The site on the endoribonuclease YoeB from Cyanophyceae posed a problem of mixed chemistry. Its helices and strands set leucines, valines and a phenylalanine among lysines, arginines and glutamates, so a binder had to cover greasy surface while accommodating charges of both signs.

Target sequence: MGDEGDIQRQREAVFQPEFIEDLEYWVSKDRKMALRILKIVKEILRDPFEGIGKPEPLKYEYSGCWSRRINQEHRLVYLVSEDRIDFLKARYHYE

Starting design, a 74-residue minibinder with two helices: SLRAQIQDTKDIMKGHTAFLKLVKKVDEMQAALGPGAPGAKENEALHAELTEFGNKALVDLKRRLARLQKALAQ

Backbone model:
């Protein structure tokens, strides 16, 4: 019944330095955007392959990564591993 | 290996520590604005979200890191 029998399956979040810089930018410049990014982070941790922002797998140098649309100009880029998700970028559009 | 586990824990902690620094920045912005000013609700929401990310895992990660470092030193 305790936590020993219900090991969390949710992947751990790892925030890479560029993501942190991007988030700090949004906290300073557009707080609603920062809130949307954090909402998308929560949705990615719950289900990295389905949800808001049109999840799409990326190709070429970003193979293994996924993106979510923050708005028309900006994407959240993340890498999905078995036990963690690395959040790489939350500003500009990368393909 | 213990070294790989230590590095992984440090990487995760960097992200969570940075969230706590952002919480402090949001608090400073909120103190400058006051409760009813434009942007106050966004600051309150940001504070809550950043705190949730930063605090939930950071205590466990600090404990994990201390255990790993002690094991490596032995």
């Amino acid at each position: 019944m305790g936590d020993e029998g219900d090991i969390q399956r949710q992947r751990e979040a790892v925030f890479q330095p560029e993501f942190i810089e991007d988030l700090e930018y949004w906290v300073s410049k557009d707080r609603k955007m920062a809130l949307r990014i954090l909402k998308i982070v929560k949705e990615i941790l719950r289900d990295p392959f389905e949800g808001i922002g049109k999840p799409e797998p990326l190709k070429y140098e970003y193979s293994g990564c996924w993106s979510r649309r923050i708005n028309q100009e900006h994407r959240l880029v993340y890498l999905v591993s078995e036990d963690r998700i690395d959040f790489l970028k939350a500003r500009y559009h990368y393909e | 290996s213990l070294r790989a586990q230590i590095q992984d824990t440090k990487d995760i902690m960097k992200g969570h520590t940075a969230f706590l620094k952002l919480v402090k920045k949001v608090d400073e912005m909120q103190a400058a604005l006051g409760p009813g000013a434009p942007g106050a609700k966004e600051n309150e929401a940001l504070h809550a979200e950043l705190t949730e990310f930063g605090n939930k895992a950071l205590v466990d990660l600090k404990r994990r890191l201390a255990r790993l470092q002690k094991a490596l030193a032995q």

All structures and outcomes were computed rather than measured, with binding changes reflecting how a model judged each variant's predicted interface.

The first mutant had serine in place of the binder's Lys25, a first-helix residue that formed a salt bridge with target Glu24 and a hydrogen bond to target Ser28. Applied to this binder, the mutation was predicted to be neutral for binding. Serine made no steady contact, so the lysine's bonds were probably dispensable, or offset by gains elsewhere. The starting design was retained.

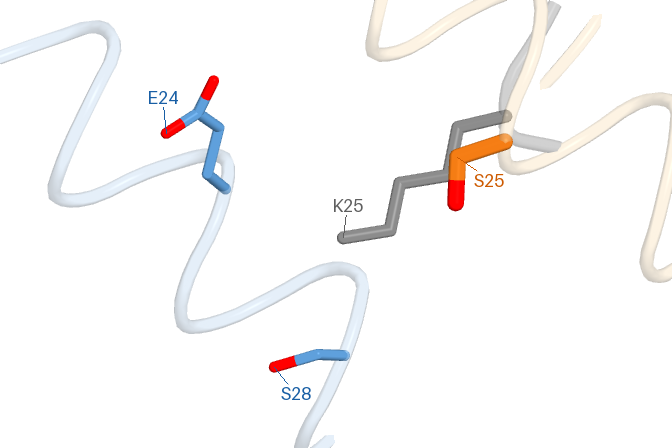
Serine in place of Lys25 near target Glu24 and Ser28, with the old side chain gray, the new one orange and target residues blue. Dashes in these pictures mark polar contacts in a single prediction; the text follows the consensus of the predictions, so the two can differ.

The next mutant had aspartate in place of both Phe19 and Arg64. On the first helix, Phe19 had rested against target Phe15 and Leu23, and on the second, Arg64 had paired with target Glu12. The thing to know about this pair was that it greatly weakened the predicted interaction, and it was dropped. The binder could no longer be placed with confidence. Charge beside a hydrophobic patch and repulsion from Glu12 were both plausible causes, but could not be separated.

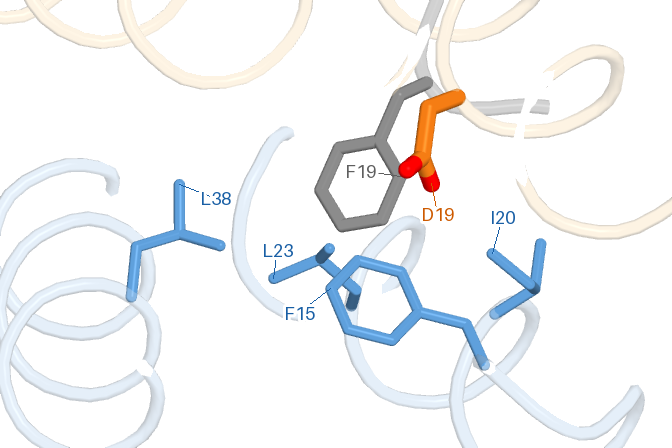
Aspartate in place of Phe19, with target Phe15, Ile20, Leu23 and Leu38.

Glutamate in place of Ala45 altered a second-helix contact with target Leu35. In the model, this variant performed on par with the starting design and was not kept. Glutamate still lay against Leu35, perhaps using its hydrocarbon stem while its charge stayed in water.

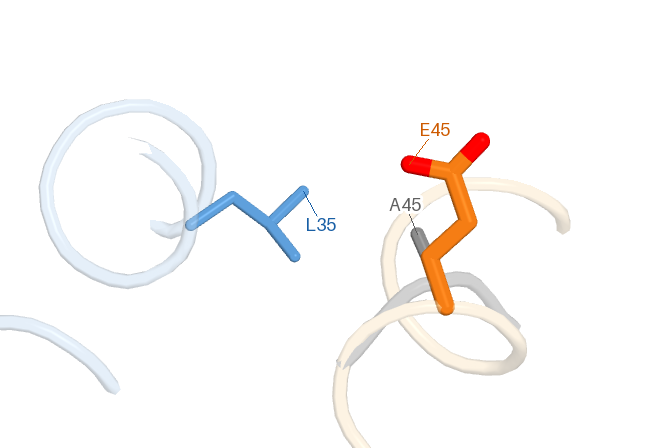
Glutamate in place of Ala45, with target Leu35.

Glutamate in place of Ala18 changed a first-helix residue that sat against target Ile20. This variant was expected to engage the target about as strongly as the starting design, which stayed. Glutamate only grazed Ile20, suggesting that close packing there contributed little.

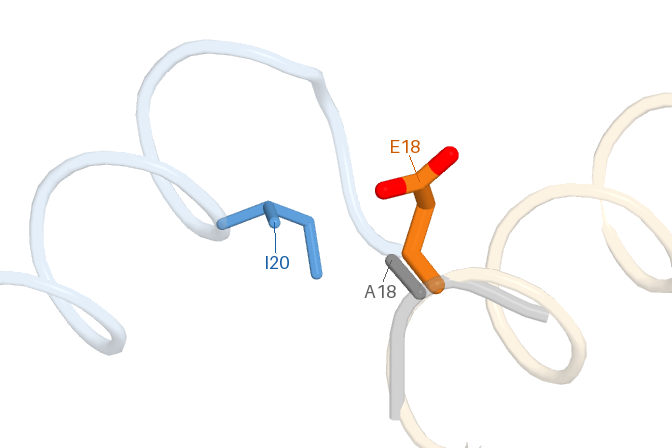
Glutamate in place of Ala18, with target Ile20.

Tyrosine went in place of Met29, which reached from the first helix to target Arg31. The mutation was predicted to be neutral for binding and was left out. The ring lay on target Val27 and Ser28 instead, and binder Lys25 lost its hydrogen bond to Ser28, apparently an even trade.

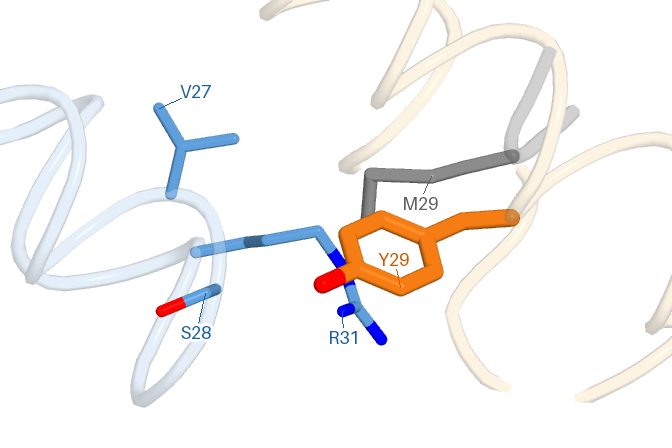
Tyrosine in place of Met29, with target Val27, Ser28 and Arg31.

Leucine in place of Gly15 added a side chain where the first helix only brushed target Phe15 and Ile20. It left the modelled interaction essentially alone and was not adopted. Leucine reached target Gln16 and Pro17, while binder Lys25 again lost its hydrogen bond. That partly polar surface may have offered a leucine little reward.

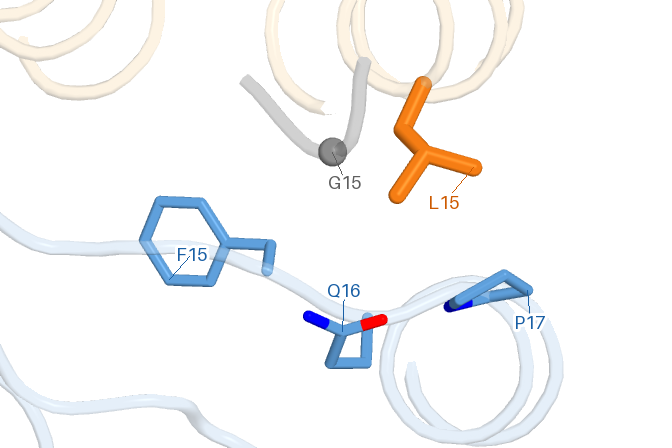
Leucine in place of Gly15, with target Phe15, Gln16 and Pro17 and the old binder overlaid on the new pose.

Arginine in place of Asp8 came with asparagine in place of Leu22, both on the first helix. Asp8 had formed a salt bridge with target Arg84, and Leu22 had leaned on target Leu23 and Glu24. The variant was predicted to perform worse than the starting design and was discarded. Arg8 found no steady partner, Asn22 scarcely reached Glu24, and the binder shifted. Either facing like charges or lost hydrophobic packing could have been responsible.

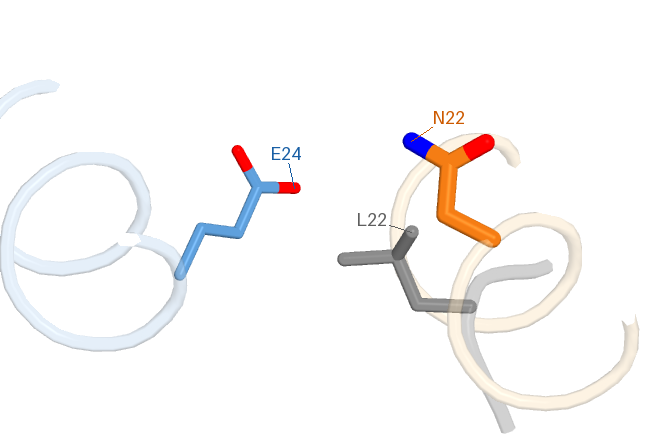
Asparagine in place of Leu22, with target Glu24 and the old binder overlaid on the new pose.

Glutamate went in place of Leu50, a second-helix residue in contact with target Leu38. In the prediction, this variant engaged the target far less strongly than the starting design, and it was dropped. The binder adopted a different pose, with Glu50 lying against target Lys42 in a salt bridge. That pairing probably could not repay the loss of a leucine from the hydrophobic interface.

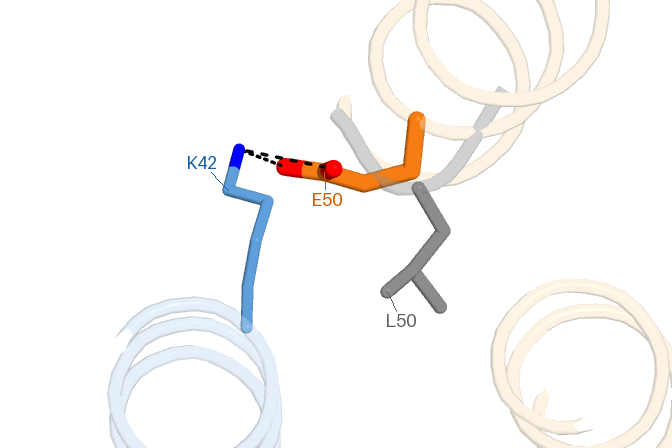
Glutamate in place of Leu50, with target Lys42 and the old binder overlaid on the new pose.

Threonine in place of Ala45 came with phenylalanine in place of Glu49, both on the second helix. Ala45 had touched target Leu35, and Glu49 had formed a salt bridge with target Lys42. Together the mutations were predicted to be beneficial for binding, and this became the best design so far. Thr45 kept the Leu35 contact, Phe49 spread across target Leu35, Leu38, Lys39 and Lys42, and binder Leu46 reached target Val27. A ring covering leucines and lysine stems was a plausible explanation, although neither mutation was tested alone.

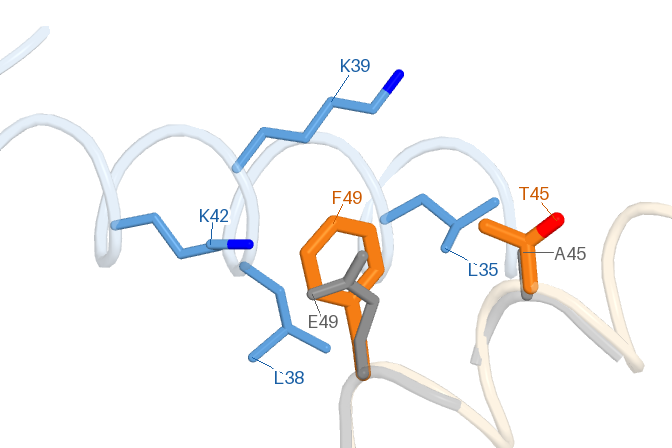
Phenylalanine in place of Glu49 and threonine in place of Ala45, with target Leu35, Leu38, Lys39 and Lys42.

On that background, arginine went in place of Leu22, the neighbour of target Leu23 and Glu24. It sharply weakened the computed interaction and was rejected. Arginine made a salt bridge with Glu24, but the binder moved, and its His16 lost a hydrogen bond to the backbone of target Ala13. As in the mutant containing Asn22, first-helix contacts with target Phe15 and Ile20 disappeared, suggesting that leucine helped seat this helix.

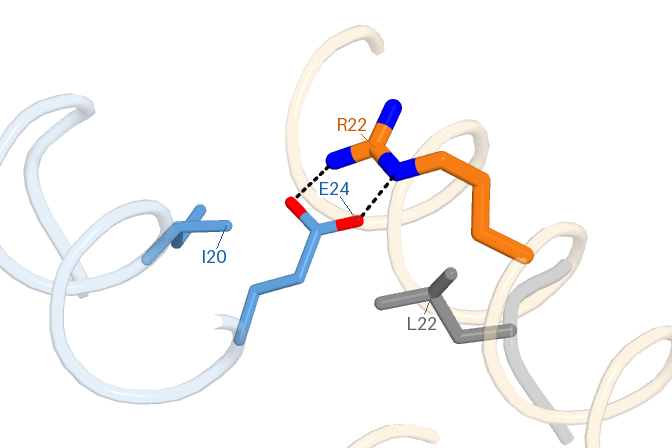
Arginine in place of Leu22, with target Ile20 and Glu24 and the old binder overlaid on the new pose.

Serine went in place of the binder's Phe19, which by then touched target Phe15, Ile20 and Leu23. The variant was predicted to perform better than the best design so far and replaced it. Serine retained only the Phe15 contact. Further along, binder Val26 met target Val27, and binder Gln30 took over from Asn43 in hydrogen bonding to target Arg31. A small, uncharged residue may have let the helix settle closer, without the charge that aspartate had brought.

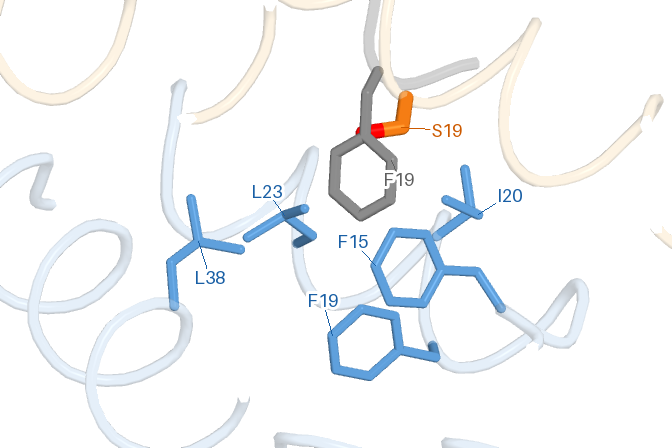
Serine in place of binder Phe19, with the target's Phe15, Phe19, Ile20, Leu23 and Leu38.

Asparagine went in place of Arg64, the second helix's salt-bridge partner for target Glu12. This variant was expected to engage the target far less strongly than the best design so far, so arginine stayed. Asparagine held no steady contact, and binder Ser19, Val26 and Gln30 lost contacts too. The salt bridge seemed to anchor the alignment of the wider interface.

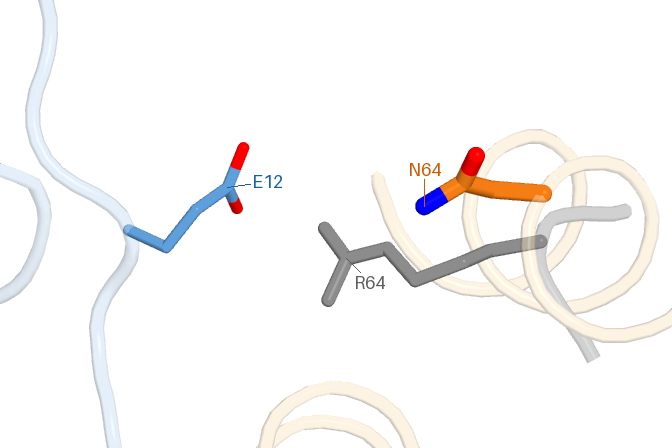
Asparagine in place of Arg64, with target Glu12.

Methionine in place of Pro38 was combined with phenylalanine in place of Leu46. Pro38, in the loop, had only skimmed target Arg31, while Leu46 on the second helix had nestled against target Arg31, Ala34 and Leu35. The pair was predicted to be highly detrimental to binding and was discarded. Met38 stayed marginal, Phe46 touched target Val27, Ala34, Leu35 and Leu38, and binder Gln30 lost its hydrogen bond. Crowding by the ring or a loop loosened without proline could each have contributed.

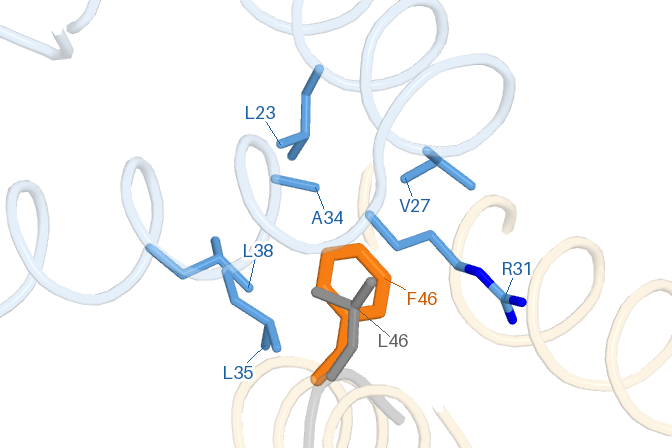
Phenylalanine in place of Leu46, with target residues including Val27, Ala34, Leu35 and Leu38.

Valine in place of Leu46 was a single change at that same contact with target Arg31, Ala34 and Leu35. It weakened the predicted interaction and was not kept. Valine touched target Leu35 and Leu38, and binder Gln30 again let go of Arg31. In this pose, leucine's longer reach probably mattered.

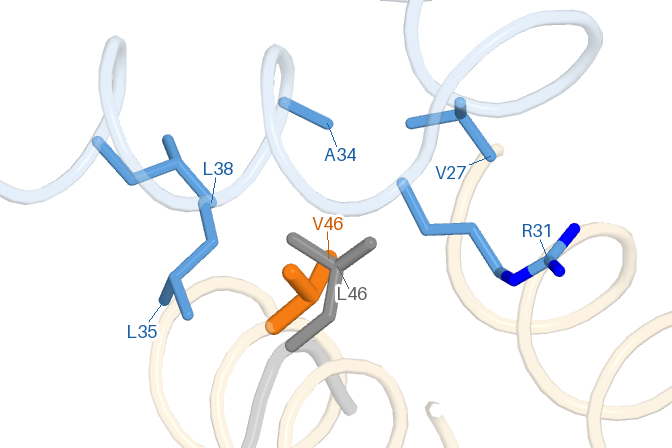
Valine in place of Leu46, with target Val27, Arg31, Ala34, Leu35 and Leu38.

Asparagine went in place of Gln30, the first-helix residue hydrogen bonded to target Arg31. In the model, the variant performed far worse than the best design so far and was dropped. Asn30 had no stable partner, and binder Val26 came away from target Val27. Shorter by one methylene, the amide likely could not span the gap.

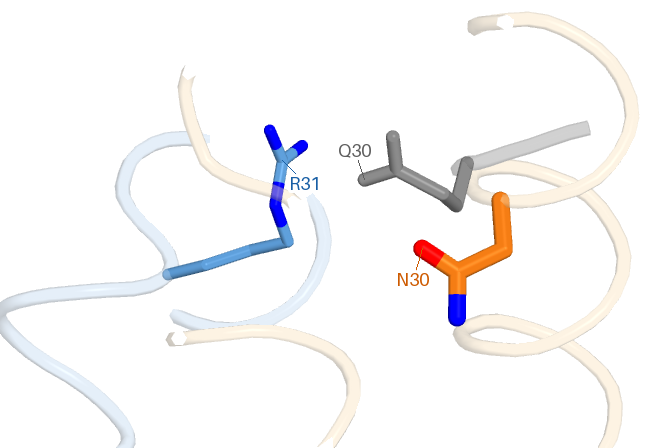
Asparagine in place of Gln30, with target Arg31.

Glutamate in place of Gln30 changed the same hydrogen-bond partner of target Arg31. This variant was predicted to engage the target more strongly than the best design so far and was carried forward. Glu30 formed a salt bridge with Arg31 and lay against both it and target Leu35. The pose shifted, bringing binder Leu22, Val23 and Val26 onto target Val27, Leu38 and Leu35 respectively, while binder Lys25 gave up its polar bonds. Keeping glutamine's length while adding a complementary charge probably explained the gain.

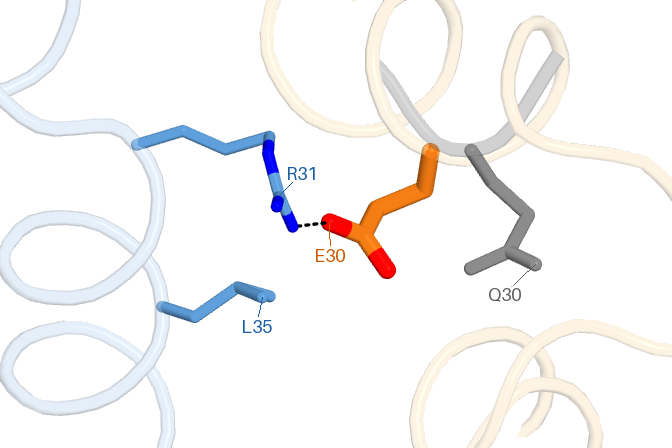
Glutamate in place of Gln30, with target Arg31 and Leu35 and the old binder overlaid on the new pose.

Proline went in place of Ala18, which still sat against target Ile20. The mutation was predicted to be severely detrimental to binding and was rejected. No reliable bound arrangement emerged. Since glutamate had been tolerated here, the likely cause was the backbone: proline lacks an amide hydrogen and tends to kink a helix.

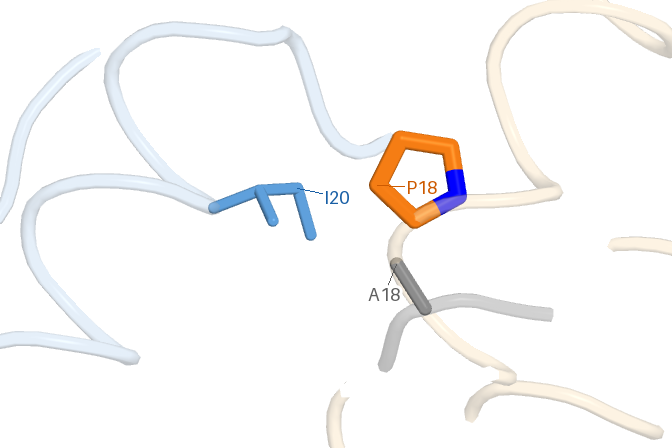
Proline in place of Ala18, with target Ile20.

Threonine went in place of Leu46, which in the shifted pose touched target Leu38, Lys39 and Lys42. It left the computed interaction about the same, and leucine was retained. Threonine kept only Leu38, while binder Phe49 gained target Leu45 and Arg46, and binder His16 settled against target Ala13. The position may have become more forgiving since valine was tried, because it now faced different residues.

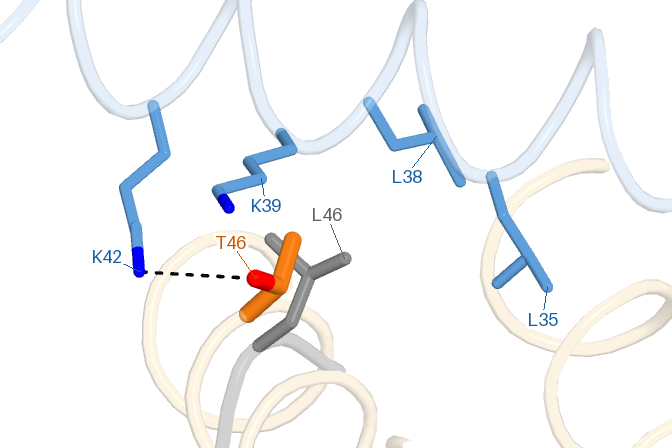
Threonine in place of Leu46, with target Leu35, Leu38, Lys39 and Lys42.

Tryptophan in place of Phe49 came with arginine in place of Phe53, both on the second helix. Phe49 had rested on target Lys42, and Phe53 on target Ala13 and Leu45. The variant was predicted to perform on par with the best design so far and was not adopted. Trp49 covered Lys42 and Leu45, while Arg53 touched Leu45 and hydrogen bonded to the backbone of target Arg11. Those gains may have balanced the loss of the Phe53 ring and of binder Val26's contact with target Leu38.

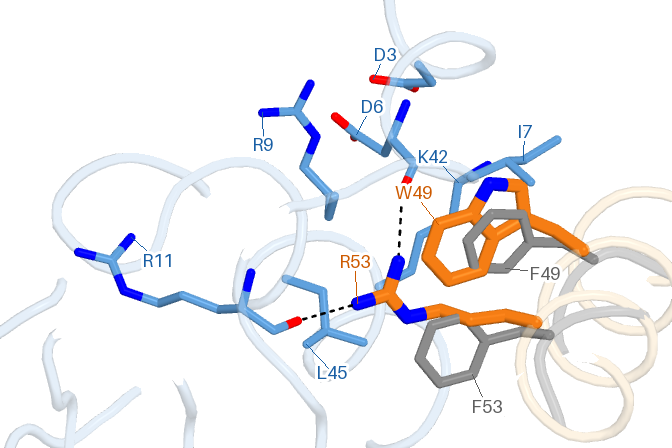
Arginine in place of Phe53 and tryptophan in place of Phe49, with target residues including Arg11, Lys42 and Leu45.

The best design overall carried serine in place of Phe19, glutamate in place of Gln30, threonine in place of Ala45 and phenylalanine in place of Glu49. Its predicted binding was far better than that of the starting design, and its interface was modelled with confidence.

Final sequence: SLRAQIQDTKDIMKGHTASLKLVKKVDEMEAALGPGAPGAKENETLHAFLTEFGNKALVDLKRRLARLQKALAQ

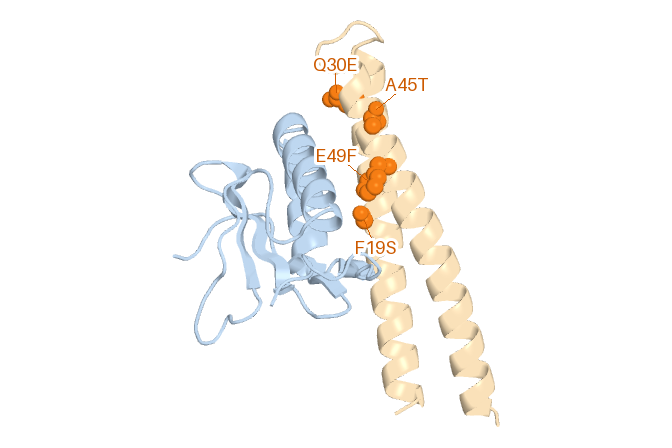
The final complex, with the target pale blue, the binder pale orange and side chains that differ from the start as orange spheres.

For this target, the predictions favored a hydrophobic face secured by complementary charges. The clearest anchors were the binder's Arg64, paired with target Glu12, and its Glu30, paired with target Arg31. Both appeared to need a long side chain, as asparagine was very costly at either. Between them, the predictions favored leucine at binder positions 22 and 50, against target Leu23, Val27 and Leu38, and a small, neutral residue at position 19. An aromatic residue at position 49 near target Lys42 looked useful, though its gain came together with Thr45. Binder Asp8 kept its salt bridge with target Arg84 but was never tested alone.

The predictions disfavored trading Leu22 or Leu50 for a charged residue, even when a new salt bridge formed, and putting proline into the first helix at position 18. Leucine remained the safest choice at binder position 46, where tolerance seemed to depend on the pose. Leu15, Glu18, Ser25, Tyr29 and Glu45 each made little predicted difference to the starting binder, marking those positions as the likeliest places with room for variation.